The target is the bacteriocin-protection protein from Phenylobacterium sp.

Target sequence: MPRDELPLLTFADADSLRRWLEEQGETSPGAWLRFAKEGAPEPTVSKSDAIDCALAYGWVDGQLGGLDAHYFKTRFSPRRPKSAWSQINCQKVEQLEQAGRLHPRGRAQVDQAKADGRWAAAYAGQSKAAPDADLEAALDAEPAARALFDALDSANRYAILYRAHQARTPEKRAAKIAELVDMLSRGDTIHPRRAKRSS

Starting nanobody, numbered sequentially rather than by an antibody scheme: QVQLQESGGGLVQPGGSLRLSCAASGDIFRYEEMGWYRQSPGKQRELVATIFNNGRTFHVYSVKGRFTISRENAKNAWYLQMNSLKPEDTGVYYCHADDFSLKKSWGQGTQVTVSS

The predicted pose of the binder on its target:
Amino acid sequence: MPRDELPLLTFADADSLRRWLEEQGETSPGAWLRFAKEGAPEPTVSKSDAIDCALAYGWVDGQLGGLDAHYFKTRFSPRRPKSAWSQINCQKVEQLEQAGRLHPRGRAQVDQAKADGRWAAAYAGQSKAAPDADLEAALDAEPAARALFDALDSANRYAILYRAHQARTPEKRAAKIAELVDMLSRGDTIHPRRAKRSS
Amino acid sequence: QVQLQESGGGLVQPGGSLRLSCAASGDIFRYEEMGWYRQSPGKQRELVATIFNNGRTFHVYSVKGRFTISRENAKNAWYLQMNSLKPEDTGVYYCHADDFSLKKSWGQGTQVTVSS
């Protein structure tokens, strides 16, 4: 079971979640939201509606977690200042804006992403993402891993960058980076490689 | 232990659409990544699209804009909507999932044939 550093919250509908985000969204570091599976005895806001509410207030969904036979949970948190935007989330936010449902806090996140190039990068594609400095250093320290990483197709590159980014503490990130670099040093990749390397 | 089962394959004309489904026999929260591979005749199995635990997606260039991966957590299932199909999309499509330790689970495969 995930631990209790973040509260586990349940909302019956989108309006109750929106009110919580209005009141708590600027001070809360995040929350696990509980969602009903098919056949659950008590309904909850849908995950789709929750994502819309979160984006409207400058929050994002994250890791999926299990609870029991009737419910699952998803971590929601304020968007980190330099967090990459996905094309799908950019499109969702544009739809929210056209519908008049984009809160000023969500607008602020969009404006920041446009100002610093993250918005344009979301539409340009994921093959242009660069590793953070700690992943770069770890790759540079291991010549076999560096060589394989530089030769990766875009799917494998993205999968590695995603996993490093998901780690929430410096300790967990360092451990994940070590695991990924060790995998690359052994010649292994997350997905079967499609293209022959140029070497 | 968890089993993955594909459905939704078939024969379709160029320009047509199909929707593939992958049903997991257990809760999908255990997976870091879920998705689809395909194997064309005489070629190696290749990634088509993935959806990650947090809902982010990746589509390979050859299918971007035509195929859309999605997930329905309440049903322990994920899907591949395939639009504007071309003969080169012909192959056996496999759903797959990686757990947080990079162990893969595979489905049995479903045939997709695009021809006139």

All structures and binding outcomes here are in silico predictions, not measurements.

The first variant combines F29->W, N53->Y, N54->S and F100->D, and the modelled interface deteriorates sharply. In the starting design, F29 in CDR1 lies along target strand residues L64, G65 and G66. In CDR2, N53 hydrogen-bonds to the target's L64 backbone, and N54 to its Y162 and Q166. The variant cannot be placed reliably on the target, so no single edit can be blamed. The starting design remains the template, meaning the best design so far, on which the next edits are made.

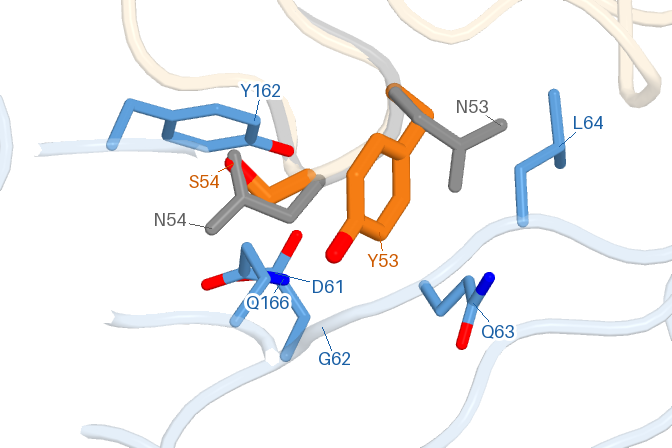
N54->S and N53->Y laid onto the earlier pose near target L64, Y162 and Q166, with old side chains gray, new ones orange and target residues blue. The close-ups each come from a single predicted structure, whose polar contacts are dashed; the text counts only contacts that most of the models share.

Next come N54->D and F100->T, which give a better predicted binder. D54 stays against target G62 and Y162 but moves its hydrogen bonding to target Y158. In CDR3, F100 only grazes the target, whereas T100 makes a backbone hydrogen bond with target K176. Either edit could be responsible, and both enter the template.

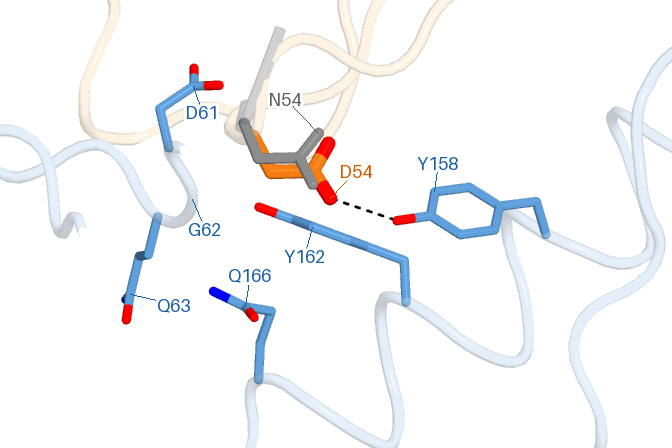
N54->D with target G62, Y158, Y162 and Q166.

With T50->H alone, the modelled interaction gets weaker. The CDR2 threonine only brushes target H191, while histidine presses against it and adds a hydrogen bond. However, binder E33 loses its packing with H191, and binder N53 its bond to target L64. The larger side chain may gain its contact at the expense of the surrounding fit.

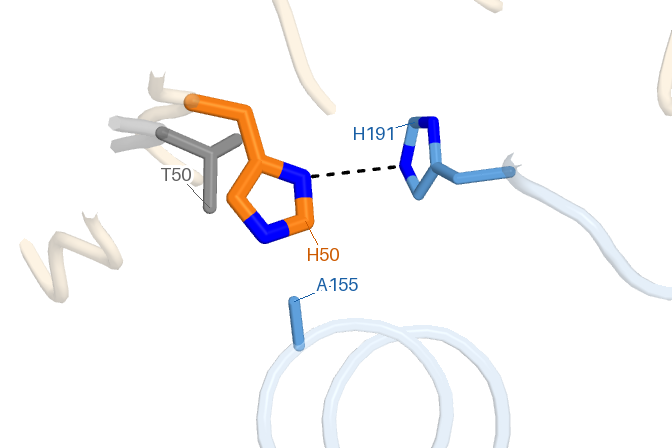
T50->H beside target A155 and H191.

Pairing N53->D with F58->T is predicted to destabilize the complex. Position 53 trades its hydrogen bond to the target's L64 backbone for one to target Y162. The F58 ring covers target helix residues S154, A155 and Y158, of which threonine reaches only A155. Lost coverage is a plausible cost, though the edits are not separated.

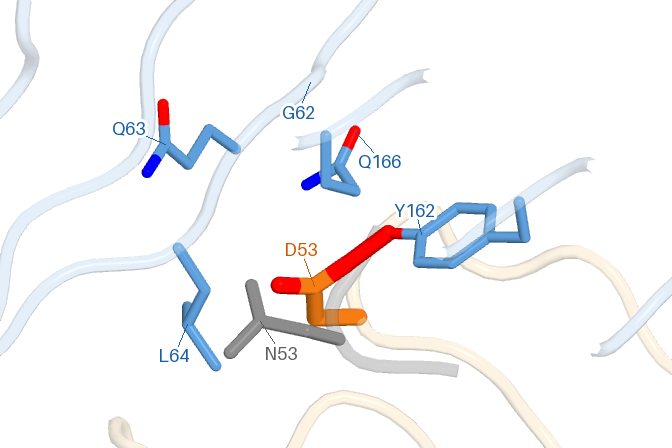
N53->D near target L64 and Y162.

D98->I changes CDR3, and the modelled interface improves. The aspartate forms a salt bridge with target R163, while isoleucine sits only lightly against target R163, I190 and H191. Binder E32 and E33 already pair with that arginine, so another carboxylate may not repay the cost of shedding its water. Binder D54 also switches its hydrogen bonding from target Y158 to Y162 and Q166. I98 is carried forward.

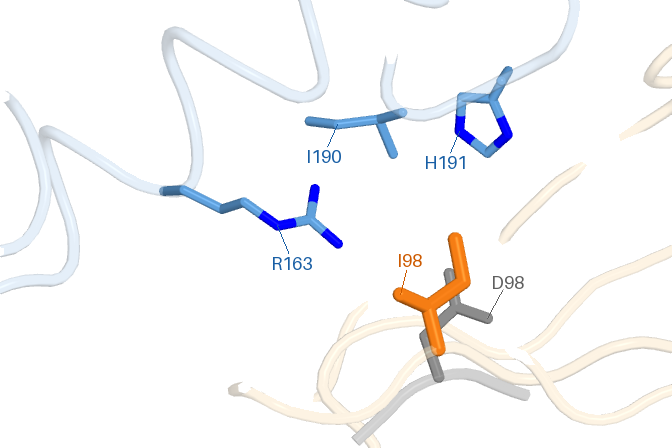
D98->I with target R163, I190 and H191.

A variant carrying N53->F and T57->N is expected to be a weaker binder. Phenylalanine gives up the asparagine's contacts with target Q63 and L64, including the hydrogen bond, and merely skims target Y162. N57 reaches target I88 and makes a backbone hydrogen bond with target Q126, where threonine has only a faint contact with Y158. Those additions apparently do not compensate.

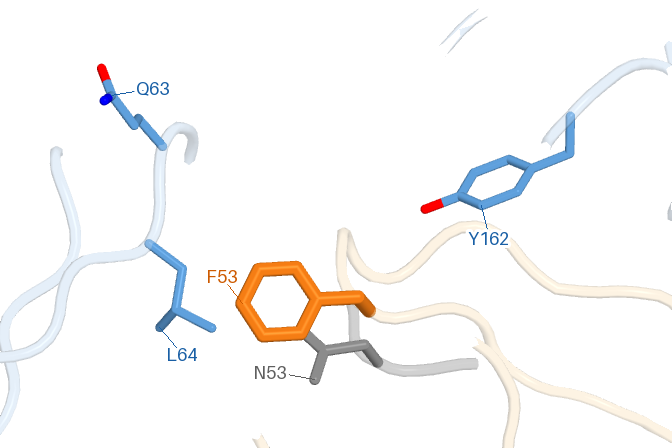
N53->F near target Q63, L64 and Y162.

Making D54->G, R56->P, T57->Q and S101->G together leaves predicted binding about the same. G54 still bonds to target Y162, through its backbone, and P56 takes over the arginine's contact with that ring. Q57 gains a backbone hydrogen bond with target Q126 as binder H59 loses one, and position 101 has no lasting contact either way. These exchanges may balance out, and the template is unchanged.

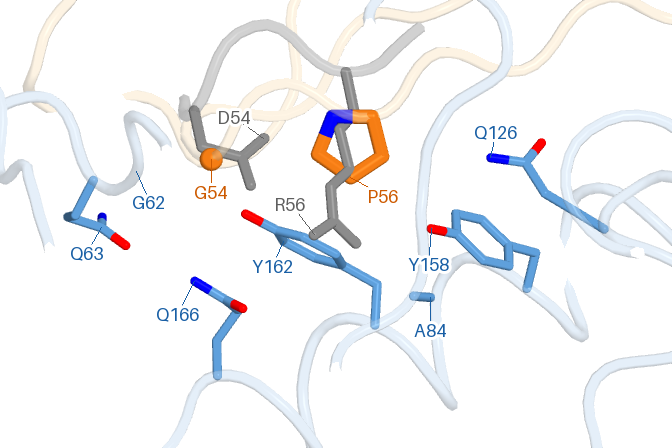
D54->G and R56->P with target G62, Y158, Y162 and Q166.

E33->N, F52->Y, R56->L and K104->S produce a much poorer predicted binder. E33 makes a salt bridge with target R163 and a hydrogen bond to H191, while asparagine offers only a neutral hydrogen bond to R163. S104 loses the lysine's bond to the target's I190 backbone. Y52 keeps the phenylalanine's helix contacts, and L56 shifts from target Y162 to Y158. The polar losses look like the likelier cause.

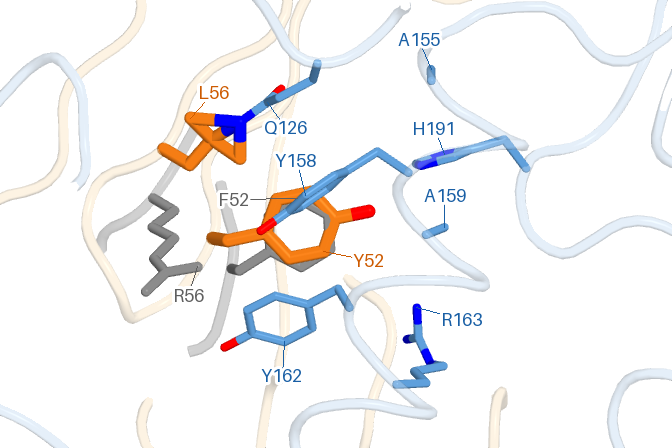
F52->Y and R56->L near target Y158, A159 and Y162.

When T57->N is made by itself, the modelled interaction gets weaker. The backbone hydrogen bond with target Q126 appears again, but binder F52 loses contact with target A159, and binder N53 its bond to target L64. This suggests that N53->F need not be the only liability in the earlier pairing with T57->N.

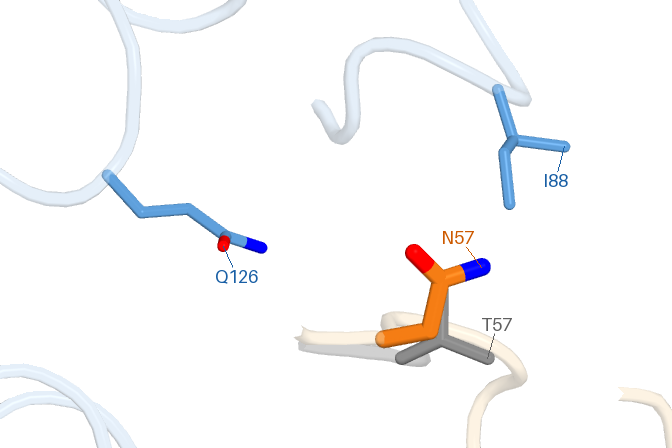
T57->N beside target I88 and Q126.

With F29->I and N53->F, the modelled interface deteriorates. Isoleucine keeps none of the ring's contacts with target L64, G65 and G66, and F53 leaves Q63 and L64 for a glancing touch on Y162. Binder N73 also comes off L64, so the nanobody seems to lose its hold on this strand.

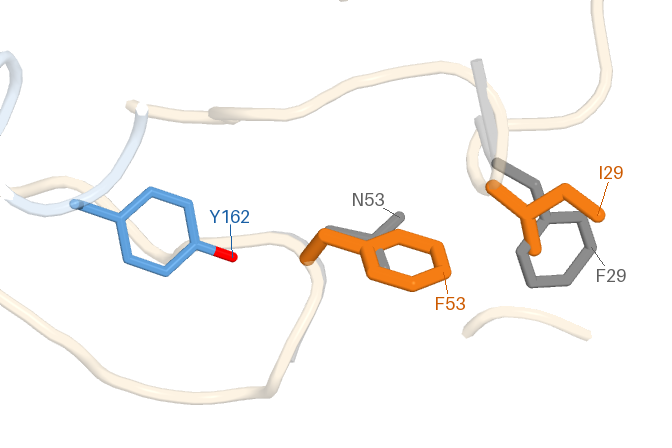
N53->F and F29->I with target Y162, the old binder laid onto the new pose.

The combination of E33->W and F52->L is predicted to destabilize the complex. Tryptophan rests against target A159 and H191 but cannot replace the salt bridge with R163. Leucine keeps target Y158 and Y162 while losing A159. The nanobody's framework is affected too: Y37 loses its hydrogen bond to target H191, and L47 its contact there. Extra bulk seems a poor trade for this network.

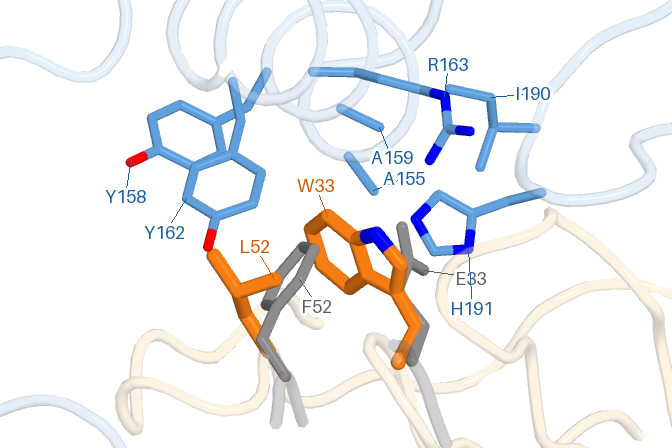
E33->W and F52->L among target Y158, A159, R163 and H191.

R30->K makes no appreciable difference to the modelled interaction. Neither side chain at this CDR1 position engages the target consistently, and the positive charge is conserved. The template keeps R30.

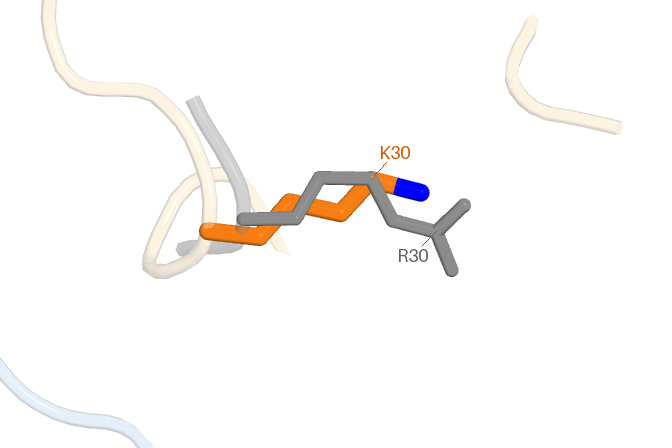
R30->K, with no target residue close enough to draw.

Putting D54->Y together with F58->T yields a poorer predicted binder. Y54 lies against target G62, Y162 and Q166 without the aspartate's hydrogen bonds. T58 has no stable contact, whereas F58 spans target Q126, S154, A155 and Y158. Both variants with threonine here fare badly, which points toward the ring without isolating it.

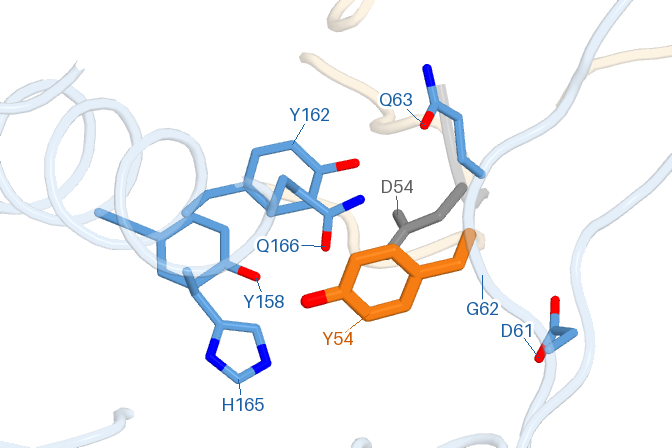
D54->Y near target G62, Y162 and Q166.

After E32->W and N53->F, the modelled interaction gets far weaker. Both rings find partners: W32 meets target Y162, R163 and Q166, and F53 meets target G62, Q63 and L64. What disappears is the salt bridge from E32 to R163 and the hydrogen bond from N53 to L64. Touching more surface apparently does not make up for these polar pairings.

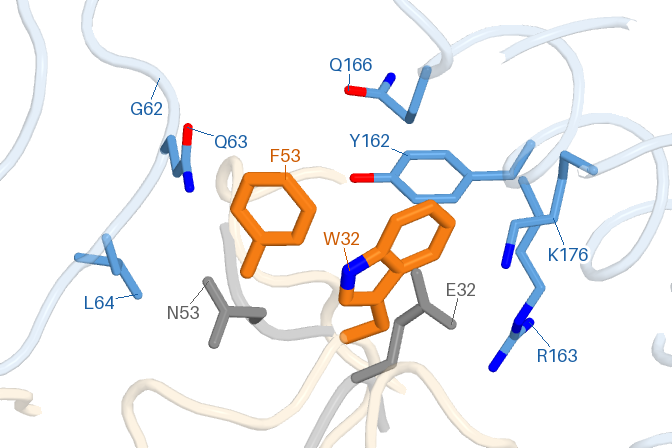
N53->F and E32->W with target L64, Y162, R163 and Q166.

M34->L, N53->F, R56->I and T57->N together are predicted to stabilize the complex. F53 rests on target L64, and I56 lies against target Y158, where the arginine contacts Y162. N57 hardly reaches target Q126, and position 34 has no regular target contact before or after. Elsewhere, binder F29 gains target F72, binder L102 gains target I190, and binder D54 bonds to Y158 instead of Y162.

Since N53->F and T57->N both appear in poorer variants, their effect probably depends on context. L34 or I56 may change how the loops settle, but neither is tested alone. All four edits join the template.

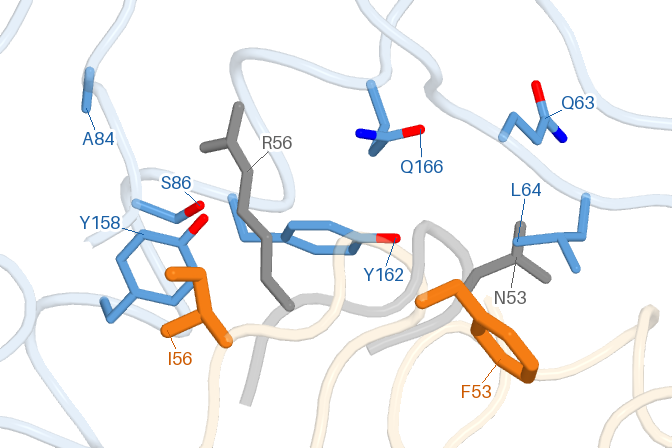
N53->F and R56->I near target L64, Y158 and Y162.

The single edit F58->S is expected to give a much weaker binder. Serine abandons the ring's patch on target Q126, S154, A155 and Y158 and only grazes I88. Binder D54 and I56 lose target Y158 as binder N57 and H59 take it up. This rearrangement suggests that F58 holds CDR2 in position along the helix.

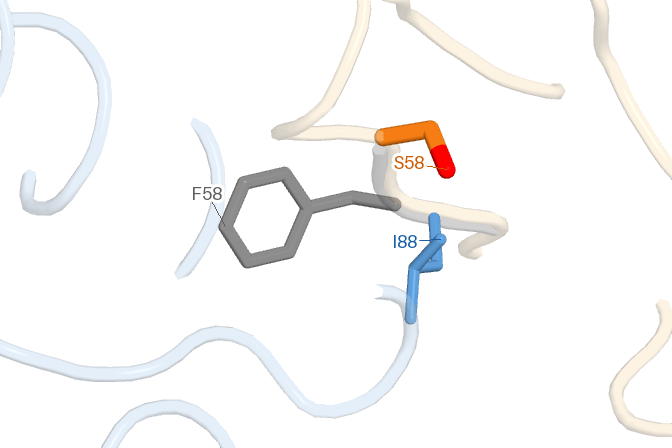
F58->S with target I88, the old binder laid onto the new pose.

With T50->N, D54->P, I56->T and T100->R, the modelled interface deteriorates. Proline loses the aspartate's hydrogen bond to target Y158, and T56 loses the isoleucine's nonpolar contact with the same tyrosine. Position 50 stays marginal, and R100 preserves the backbone bond with target K176. The looser hold on Y158 is the most direct explanation available.

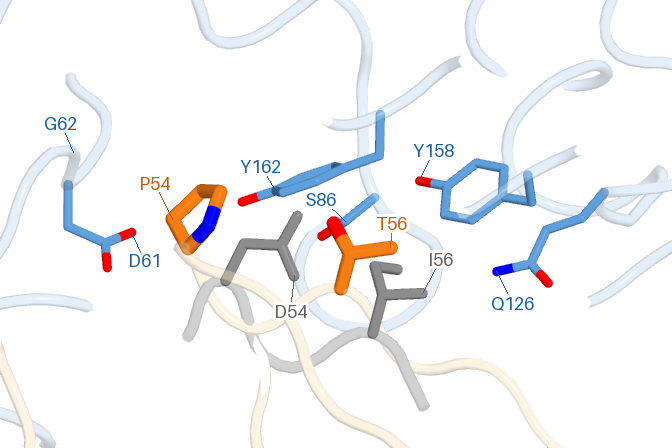
D54->P and I56->T near target S86, Y158 and Y162.

E32->G plus L102->V makes a poorer predicted binder. Glycine removes a salt bridge to target R163, and the shorter valine keeps target I190 but no longer reaches R163. Both edits withdraw support from the same arginine, so either may contribute.

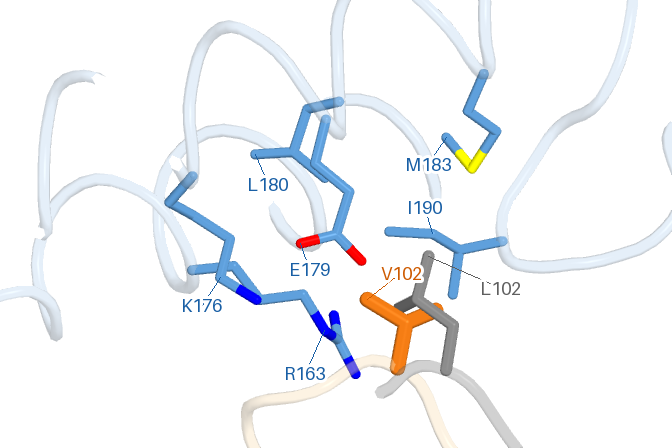
L102->V with target R163, M183 and I190.

The best design overall is the template carrying M34->L, N53->F, N54->D, R56->I, T57->N, D98->I and F100->T. It is expected to be a much stronger binder than the starting nanobody, although confidence in its modelled interface is only moderate.

Final sequence: QVQLQESGGGLVQPGGSLRLSCAASGDIFRYEELGWYRQSPGKQRELVATIFFDGINFHVYSVKGRFTISRENAKNAWYLQMNSLKPEDTGVYYCHAIDTSLKKSWGQGTQVTVSS

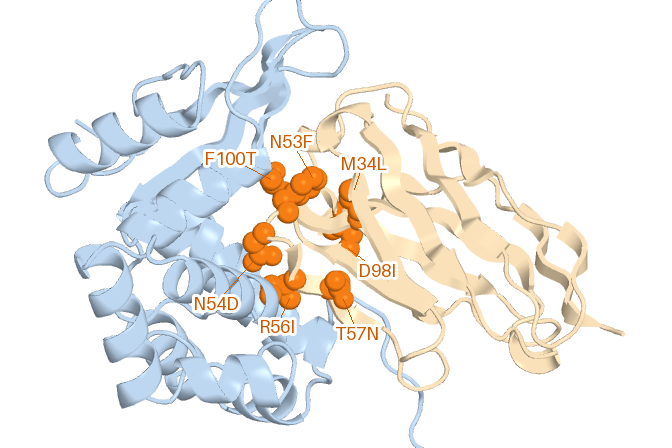
The whole final complex, with the target pale blue, the binder pale orange and side chains that differ from the start as orange spheres.

The predictions favor a binder that covers the target helix around Y158 and Y162 with aromatic and nonpolar side chains. F58 has the clearest support, accompanied by F52 and I56, with D54 supplying a hydrogen bond. At target R163 they favor acids at binder positions 32 and 33, leucine at 102, and isoleucine over a further acid at 98. The target strand around L64 suits an aromatic F29, while F53 is favored only in combination with L34, I56 and N57. Binder E33, Y37, L47 and K104 hold the target loop from I190 to P192, and position 100 adds a backbone bond with target K176.

The predictions disfavor shrinking F58, removing the charge at 32 or 33, and placing histidine at 50, though the evidence on those two acids comes from combined edits. A new contact tends not to help when it displaces established ones.